# Tuning a helical minibinder against an Oligoflexus antitoxin

An isoleucine on a helix crowded with charged side chains is the landmark of this site: a hydrophobic foothold with arginines close by. The target is an MbcA/ParS/Xre antitoxin family protein from Oligoflexus, and the binder is a 63-residue, three-helix miniprotein.

Target sequence: MPNITAPSINQKERDRILTQAVLKAAGILALSQNDLSQIIGESEATMSRTFQGARTIRERSKEGELAVMLIRAFRSLDAIVGGKEQAIRHWFHTSNRHMGEMVPAELVKSVEGLSHVCAYLDAMRGKI

Starting binder: DDEFWREFEELFDEFQEAIEEGGLSLDEVFSEDNPEGNRLFRRFLSRLGDRLARLFEEERRRR

Predicted complex (target, then binder):
Amino acid sequence: MPNITAPSINQKERDRILTQAVLKAAGILALSQNDLSQIIGESEATMSRTFQGARTIRERSKEGELAVMLIRAFRSLDAIVGGKEQAIRHWFHTSNRHMGEMVPAELVKSVEGLSHVCAYLDAMRGKI
Amino acid sequence: DDEFWREFEELFDEFQEAIEEGGLSLDEVFSEDNPEGNRLFRRFLSRLGDRLARLFEEERRRR
């Protein structure tokens, strides 16, 4: 039985908040719609509907877990650079020795790379 | 899993309450053209981040 109870208003609002938070983080990170679709594992068509407000990313889904991980990476980077959006974009799109000369924006397109970026940024944040 | 999402849900509920107390709607907070919404979002992320980091670290140690 897929849903014996309609989602509560709070649950629908949490899905909406999750969706808007990840879209806003992606915007500040300068990630395209196509980039985000690859990161959270949705088709470009589905992601387009999400950007248009026609769909939400649901909590407790695989896409939701990946969205939260991206938000975690953004929060850690944002804290490291003191909210400077140009520094956020620069770091995220520049190759990095500590990432095997890979670009973080490309690394986050796989689960393993996203986990690595999150762990690295969390460790760097702890130094400040 | 359920404990992780419950903590996440509580933080988002707190964020929604703070938005309403500040006299903003959710749409206003996430508008690219709303500097007050951007500040509120970043402050919420700062508060959220410490809890998320602890939750992930505690999960690792339990494994």

The structures here are computed, and every effect on binding is a judgement drawn from those models, with nothing measured.

That isoleucine is the target's Ile17. At the start, binder helix 1 runs past it toward the target's Glu59, Arg60 and Val68. Helix 2 lies near Arg16 and Gln20, and helix 3 extends from Lys24 to Arg72, Arg75 and Arg125. Each trial changes the best design so far, the incumbent, and is compared with it.

## Trial 1: Glu9Asp and Leu45Ile

With Glu9Asp in helix 1 and Leu45Ile in helix 3, the design is a better predicted binder. Like the glutamate, the shorter Asp9 forms salt bridges with the target's Arg14 and Arg60. It no longer rests against the target's Glu59, although their negative charges stay close, and binder Phe12 now reaches that residue.

Ile45 keeps the leucine's contact with the target's Phe74 and leans against Arg75, where there had been a backbone hydrogen bond. Either reduced crowding at Glu59 or a snugger fit of the branched isoleucine could help, but the two cannot be separated here. Both changes are carried forward.

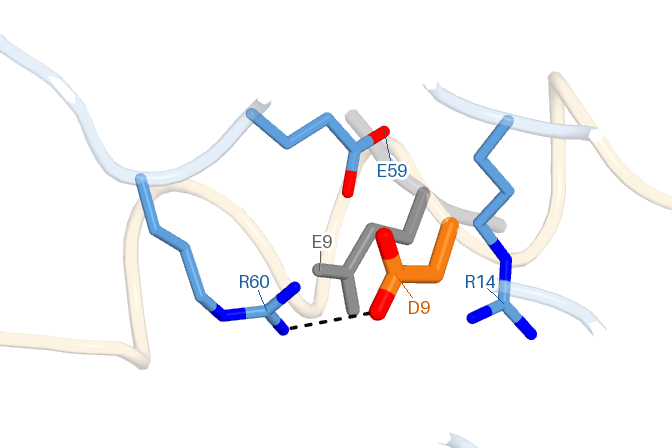
Glu9Asp with the target's Arg14, Glu59 and Arg60; in the close-ups, the old side chain is gray, the new one orange and target residues blue. In every panel, a dashed line is a polar contact in that particular model; some don't hold up in repeat predictions, and the text doesn't count them.

## Trial 2: Glu20His

Glu20His leaves predicted binding essentially unchanged. Neither side chain makes lasting contact with the target from this spot in helix 1, so removing the charge has no obvious partner to affect. The incumbent keeps Glu20.

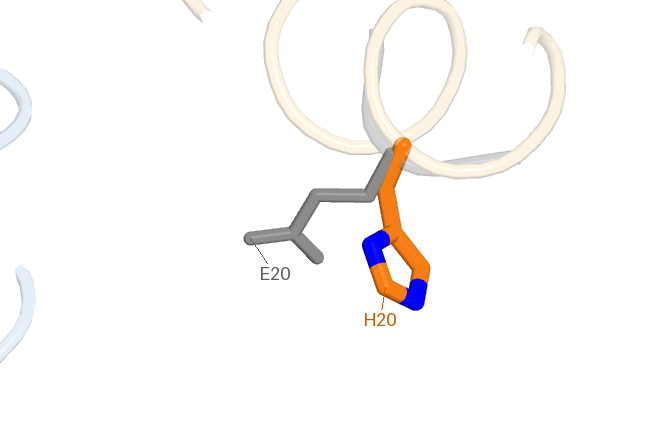
Glu20His, with no target residue near enough to draw.

## Trial 3: Trp5Arg

Trp5Arg, in helix 1, is expected to reduce affinity. The tryptophan's broad ring lies across the target's Glu59, Arg60, Gly64, Glu65 and Val68. Arginine holds on to only Arg60, putting positive charge beside positive charge, while binder Phe8 picks up a contact with Glu59.

The nearby glutamates might seem to invite an arginine, but no salt bridge forms. The patch probably needs a large, flat cover, since glycine has no side chain and leaves room for a ring to lie close. Trp5 stays.

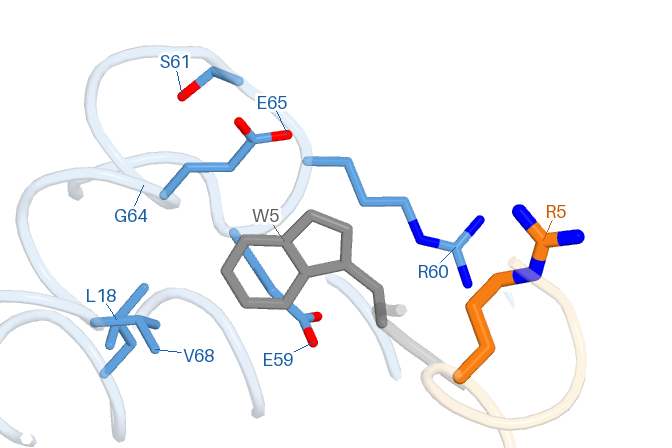
Trp5Arg among target residues including Glu59, Arg60, Gly64, Glu65 and Val68.

## Trial 4: Ala53Thr

The Ala53Thr variant is predicted to bind better. Alanine at this helix 3 position only grazes the target's Arg125, whereas threonine makes a hydrogen bond to it. A small hydroxyl-bearing side chain seems well suited to this polar edge, where the target's Asp122 is also close. Thr53 joins the incumbent.

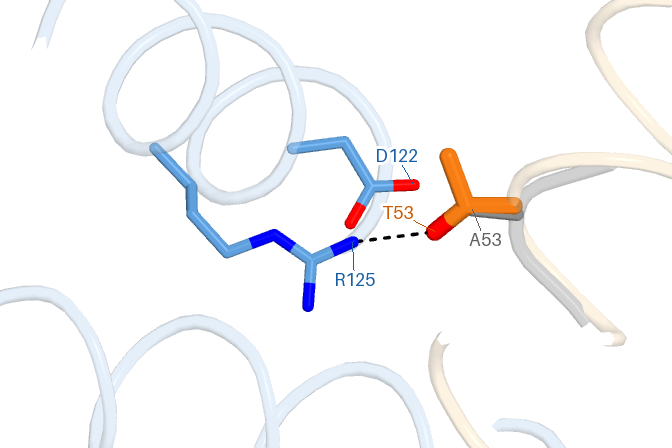
Ala53Thr beside the target's Asp122 and Arg125.

## Trial 5: Phe41Met

Phe41Met, also in helix 3, makes a much better predicted binder. Phenylalanine sits against the target's Ala21, Lys24 and Phe74. Methionine keeps Ala21 and Lys24 but trades Phe74 for Gln20.

The effects spread across the interface. Binder Trp5 gains a backbone hydrogen bond to the target's Arg14, and binder Leu26 and Phe30 reach Glu13 and Arg16, respectively. Binder Asp9 stops resting against Arg14 and loses its salt bridge to Arg60, but also escapes the like charge of Glu59. A plausible reading is that a slim, flexible side chain lets the whole binder settle more comfortably than the rigid ring allows. Met41 is carried forward.

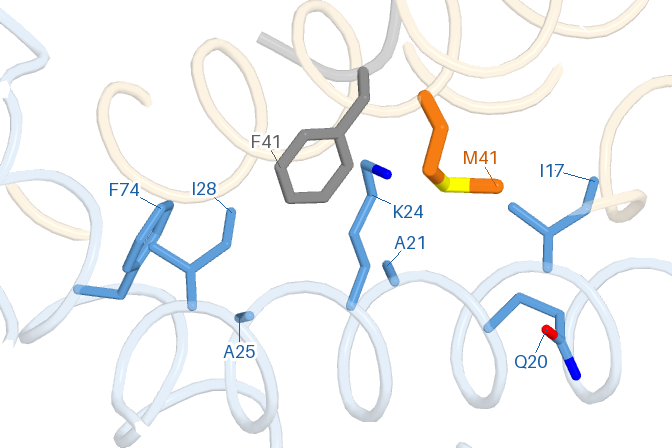
Phe41Met with nearby target residues, including Gln20, Ala21, Lys24 and Phe74.

## Trial 6: Ser46Ala

Ser46Ala has no appreciable effect on predicted affinity. Both residues lie against the target's Arg75 from helix 3, which suggests that the serine hydroxyl adds little. Ser46 remains.

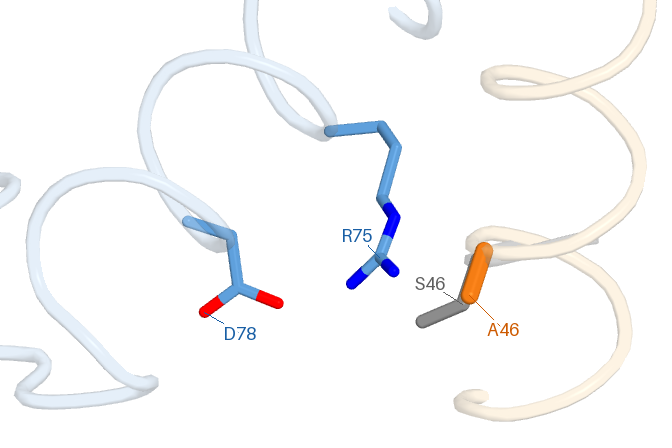
Ser46Ala near the target's Arg75 and Asp78.

## Trial 7: Gln16Ala

With Gln16Ala in helix 1, predicted binding holds level. Glutamine just brushes the target's Ile9, in a loop, and alanine settles against it more fully. Binder Trp5 also gains a hydrogen bond to the backbone of the target's Glu59. These additions bring no clear benefit, so the change is dropped.

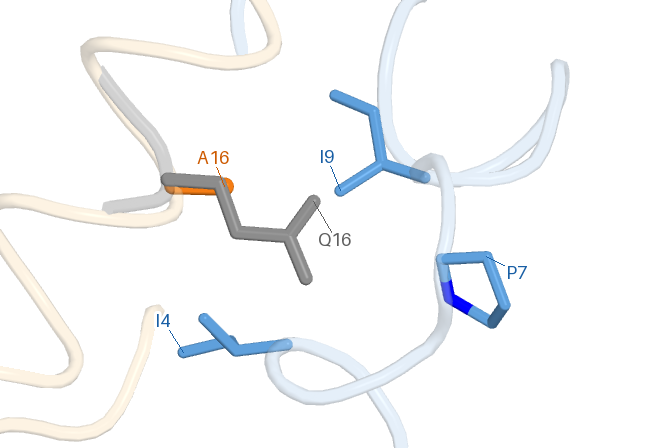
Gln16Ala near the target's Ile4, Pro7 and Ile9.

## Trial 8: Leu11Ala and Ser46Ala

Combining Leu11Ala with Ser46Ala gives a poorer predicted binder. Ala46 still meets the target's Arg75, and position 11 in helix 1 has no persistent target contact as either residue. Binder Phe8 gains a contact with the target's Val68, while Trp5 loses its backbone hydrogen bond to Arg14.

Ser46Ala alone is neutral in this same background, so suspicion falls on Leu11Ala or on the pairing. Direct contacts do not explain the loss; the leucine may support the binder's own fold and help hold helix 1 in position. Neither change is kept.

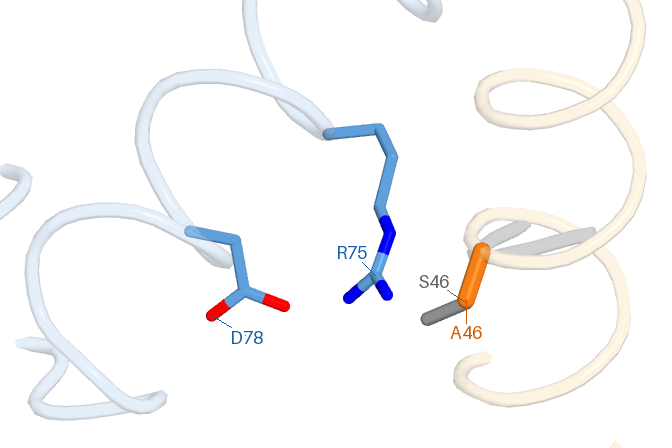
Ser46Ala, one of this trial's changes, near the target's Arg75 and Arg125-side neighbour Asp78.

## Trial 9: Glu17Arg

Glu17Arg is predicted to bind on a par with the incumbent. This helix 1 position does not engage the target with either side chain, which probably explains why even a charge reversal passes unnoticed. The binder keeps Glu17.

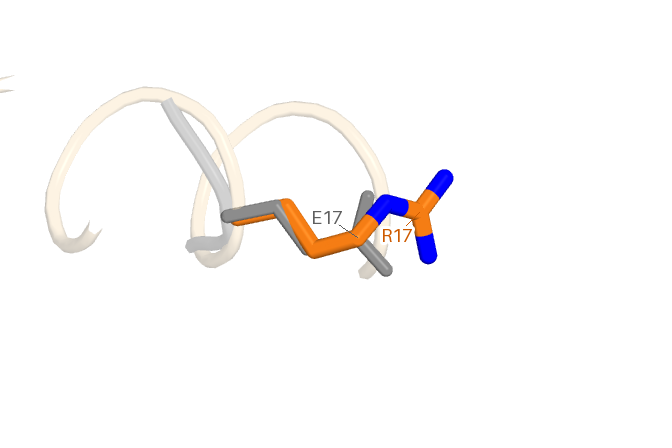
Glu17Arg, with no target residue within drawing range.

## Trial 10: Phe44Lys

Phe44Lys is expected to reduce affinity sharply. In the incumbent, this helix 3 phenylalanine covers the target's Ile17 and Ala21. With lysine, the prediction cannot place the binder reliably, so there are no new contacts to interpret.

The likely problem is that a charged group replaces a ring on a nonpolar patch, where it would have to shed water with little in return. The binder's own packing may suffer too. Phe44 is retained.

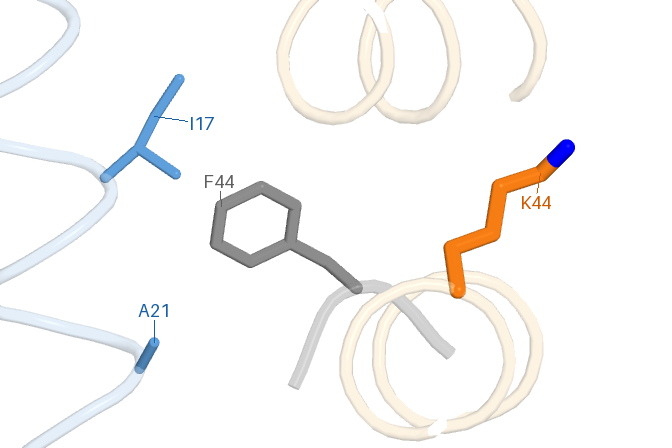
Phe44Lys overlaid on the incumbent's pose, with the target's Ile17 and Ala21.

## Trial 11: Asp9His

Asp9His neither enhances nor reduces expected affinity. The aspartate's salt bridge to the target's Arg14 gives way to a histidine that rests against Arg14 and hydrogen-bonds to both it and Glu59.

Elsewhere, binder Phe8 gains contacts with the target's Glu59 and Val68, and Phe12 with Leu18. Binder Asp2 loses its salt bridge to Arg60, and Trp5 loses its Gly64 contact and backbone bond to Arg14. The exchanges appear to cancel, so position 9 need not be acidic. Asp9 stays in place.

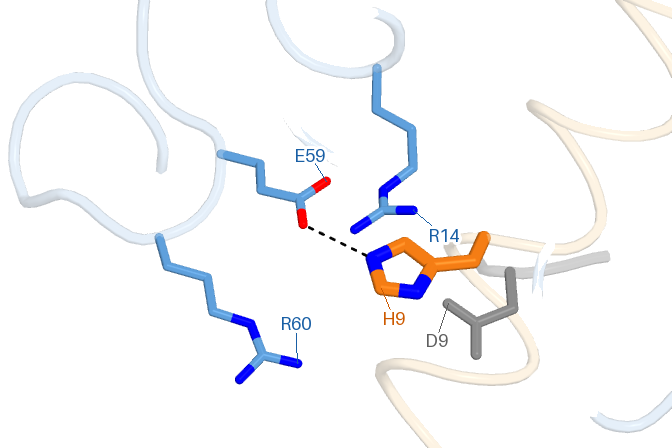
Asp9His with the target's Arg14, Glu59 and Arg60.

## Trial 12: Glu20His

On the current incumbent, Glu20His again makes no real difference to predicted binding. Position 20 still stands clear of the target. Binder Phe4 gains a contact with the target's Val68 and Trp5 a hydrogen bond to the Glu59 backbone, but these distant shifts bring no advantage. The change is set aside.

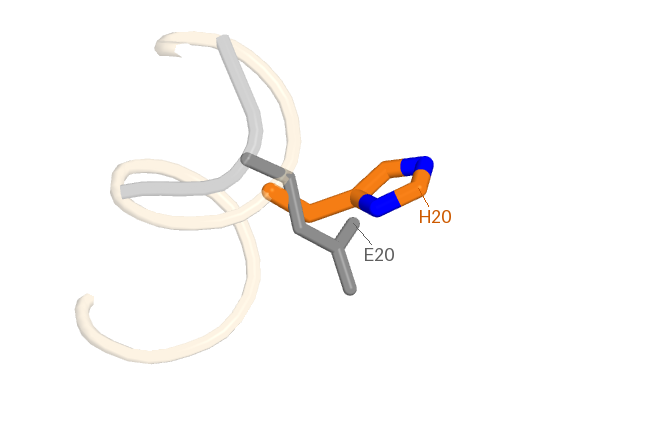
Glu20His, with no target residue close enough to appear.

## Trial 13: Phe15Tyr and Gln16Ala

Together, Phe15Tyr and Gln16Ala yield a comparable predicted binder. Tyrosine preserves the ring contact from helix 1 to the target's Ile17, and Ala16 again sits closer against Ile9 than glutamine does. Since Gln16Ala is neutral alone, the added hydroxyl appears to be tolerated without helping. The incumbent stands.

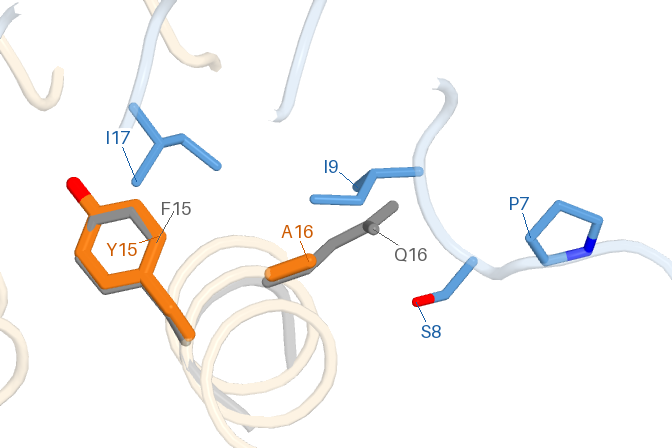
Phe15Tyr and Gln16Ala with the target's Pro7, Ser8, Ile9 and Ile17.

## Trial 14: Gln16Ala and Ser46Ala

Pairing Gln16Ala with Ser46Ala leaves expected affinity where it was. Ala16 firms up the glancing contact with the target's Ile9, and Ala46 meets Arg75 as serine does. Two individually neutral changes remain neutral together, and neither is adopted.

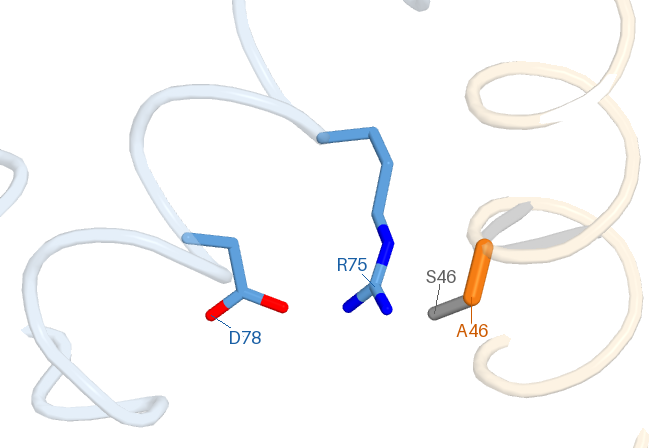
Ser46Ala, part of this pair, beside the target's Arg75 and Asp78.

## Trial 15: Asp27Glu

Predicted affinity is much the same with Asp27Glu. Either acid forms a salt bridge from helix 2 to the target's Arg16, whose long, flexible side chain can presumably accommodate the extra methylene. Asp27 is kept.

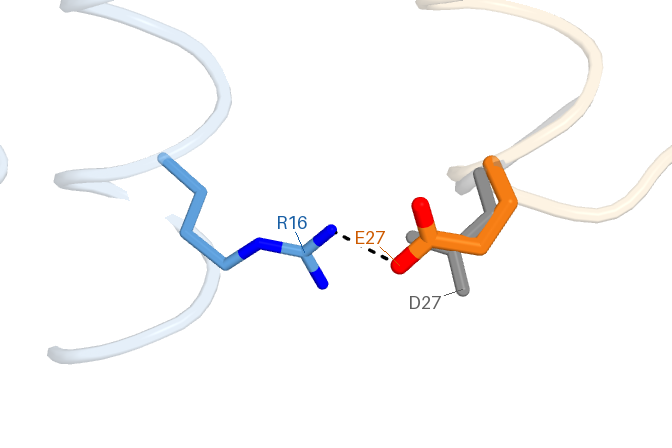
Asp27Glu with the target's Arg16.

## Trial 16: Phe30Glu

The Phe30Glu variant is predicted to bind about as well as the incumbent. The helix 2 phenylalanine lies against the target's Arg16, Ile17 and Gln20. Glutamate gives up Ile17, keeps Gln20 and forms a salt bridge with Arg16. Binder Phe12 and Leu26 add contacts with the target's Leu18 and Arg16, respectively.

Unlike the lysine at position 44, this charge finds an opposite charge to pair with, which may offset the lost ring. The incumbent retains Phe30.

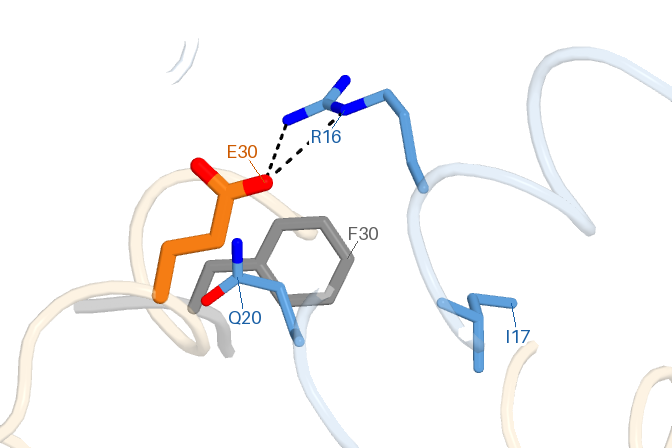
Phe30Glu with the target's Arg16, Ile17 and Gln20.

## The resulting design

The best design is the one from trial 5, carrying Glu9Asp, Phe41Met, Leu45Ile and Ala53Thr. It is predicted to bind far better than the start, and its interface is modelled with confidence.

Final binder: DDEFWREFDELFDEFQEAIEEGGLSLDEVFSEDNPEGNRLMRRFISRLGDRLTRLFEEERRRR

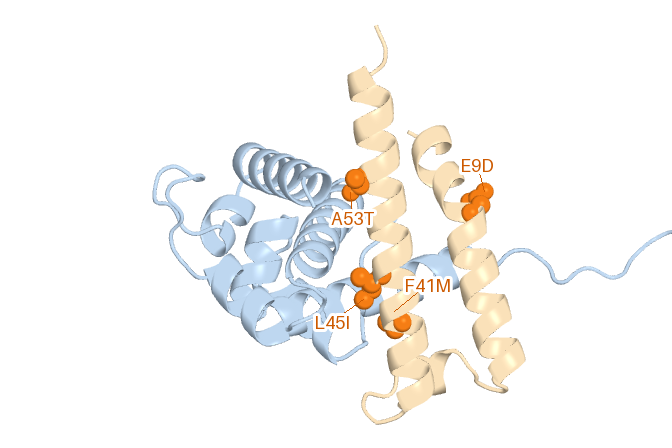
The final complex, with the target pale blue, the binder pale orange and side chains that differ from the start as orange spheres.

## What this target wants

The predictions favor a hydrophobic center. Binder Phe44 covers the target's Ile17 and Ala21, with Phe12, Phe15 and Leu26 also gathered around Ile17. Flexible methionine is preferred to phenylalanine at 41, and Trp5 supplies a broad ring over the patch from Glu59 to Val68. Binder Ile45, Leu48, Leu52 and Phe56 extend the nonpolar face along the target's Val68 to Phe74 stretch, though none is tested alone.

Around that center, the models pair acids with arginines: binder Asp2 with Arg60, Asp9 with Arg14, Asp27 with Arg16, and Asp50 with Arg75 and Arg125. Binder Arg42 reverses the pattern with the target's Asp78. Position 53 favors a small hydrogen-bonding residue, although threonine's partner shifts from Arg125 to Asp122 in the final model.

Binder positions 9, 15, 16, 17, 20, 27, 30 and 46 accept the alternatives tried without predicted gain. The predictions argue against replacing Trp5 or Phe44 with a basic side chain and, less directly, against trimming Leu11 just because it does not touch the target.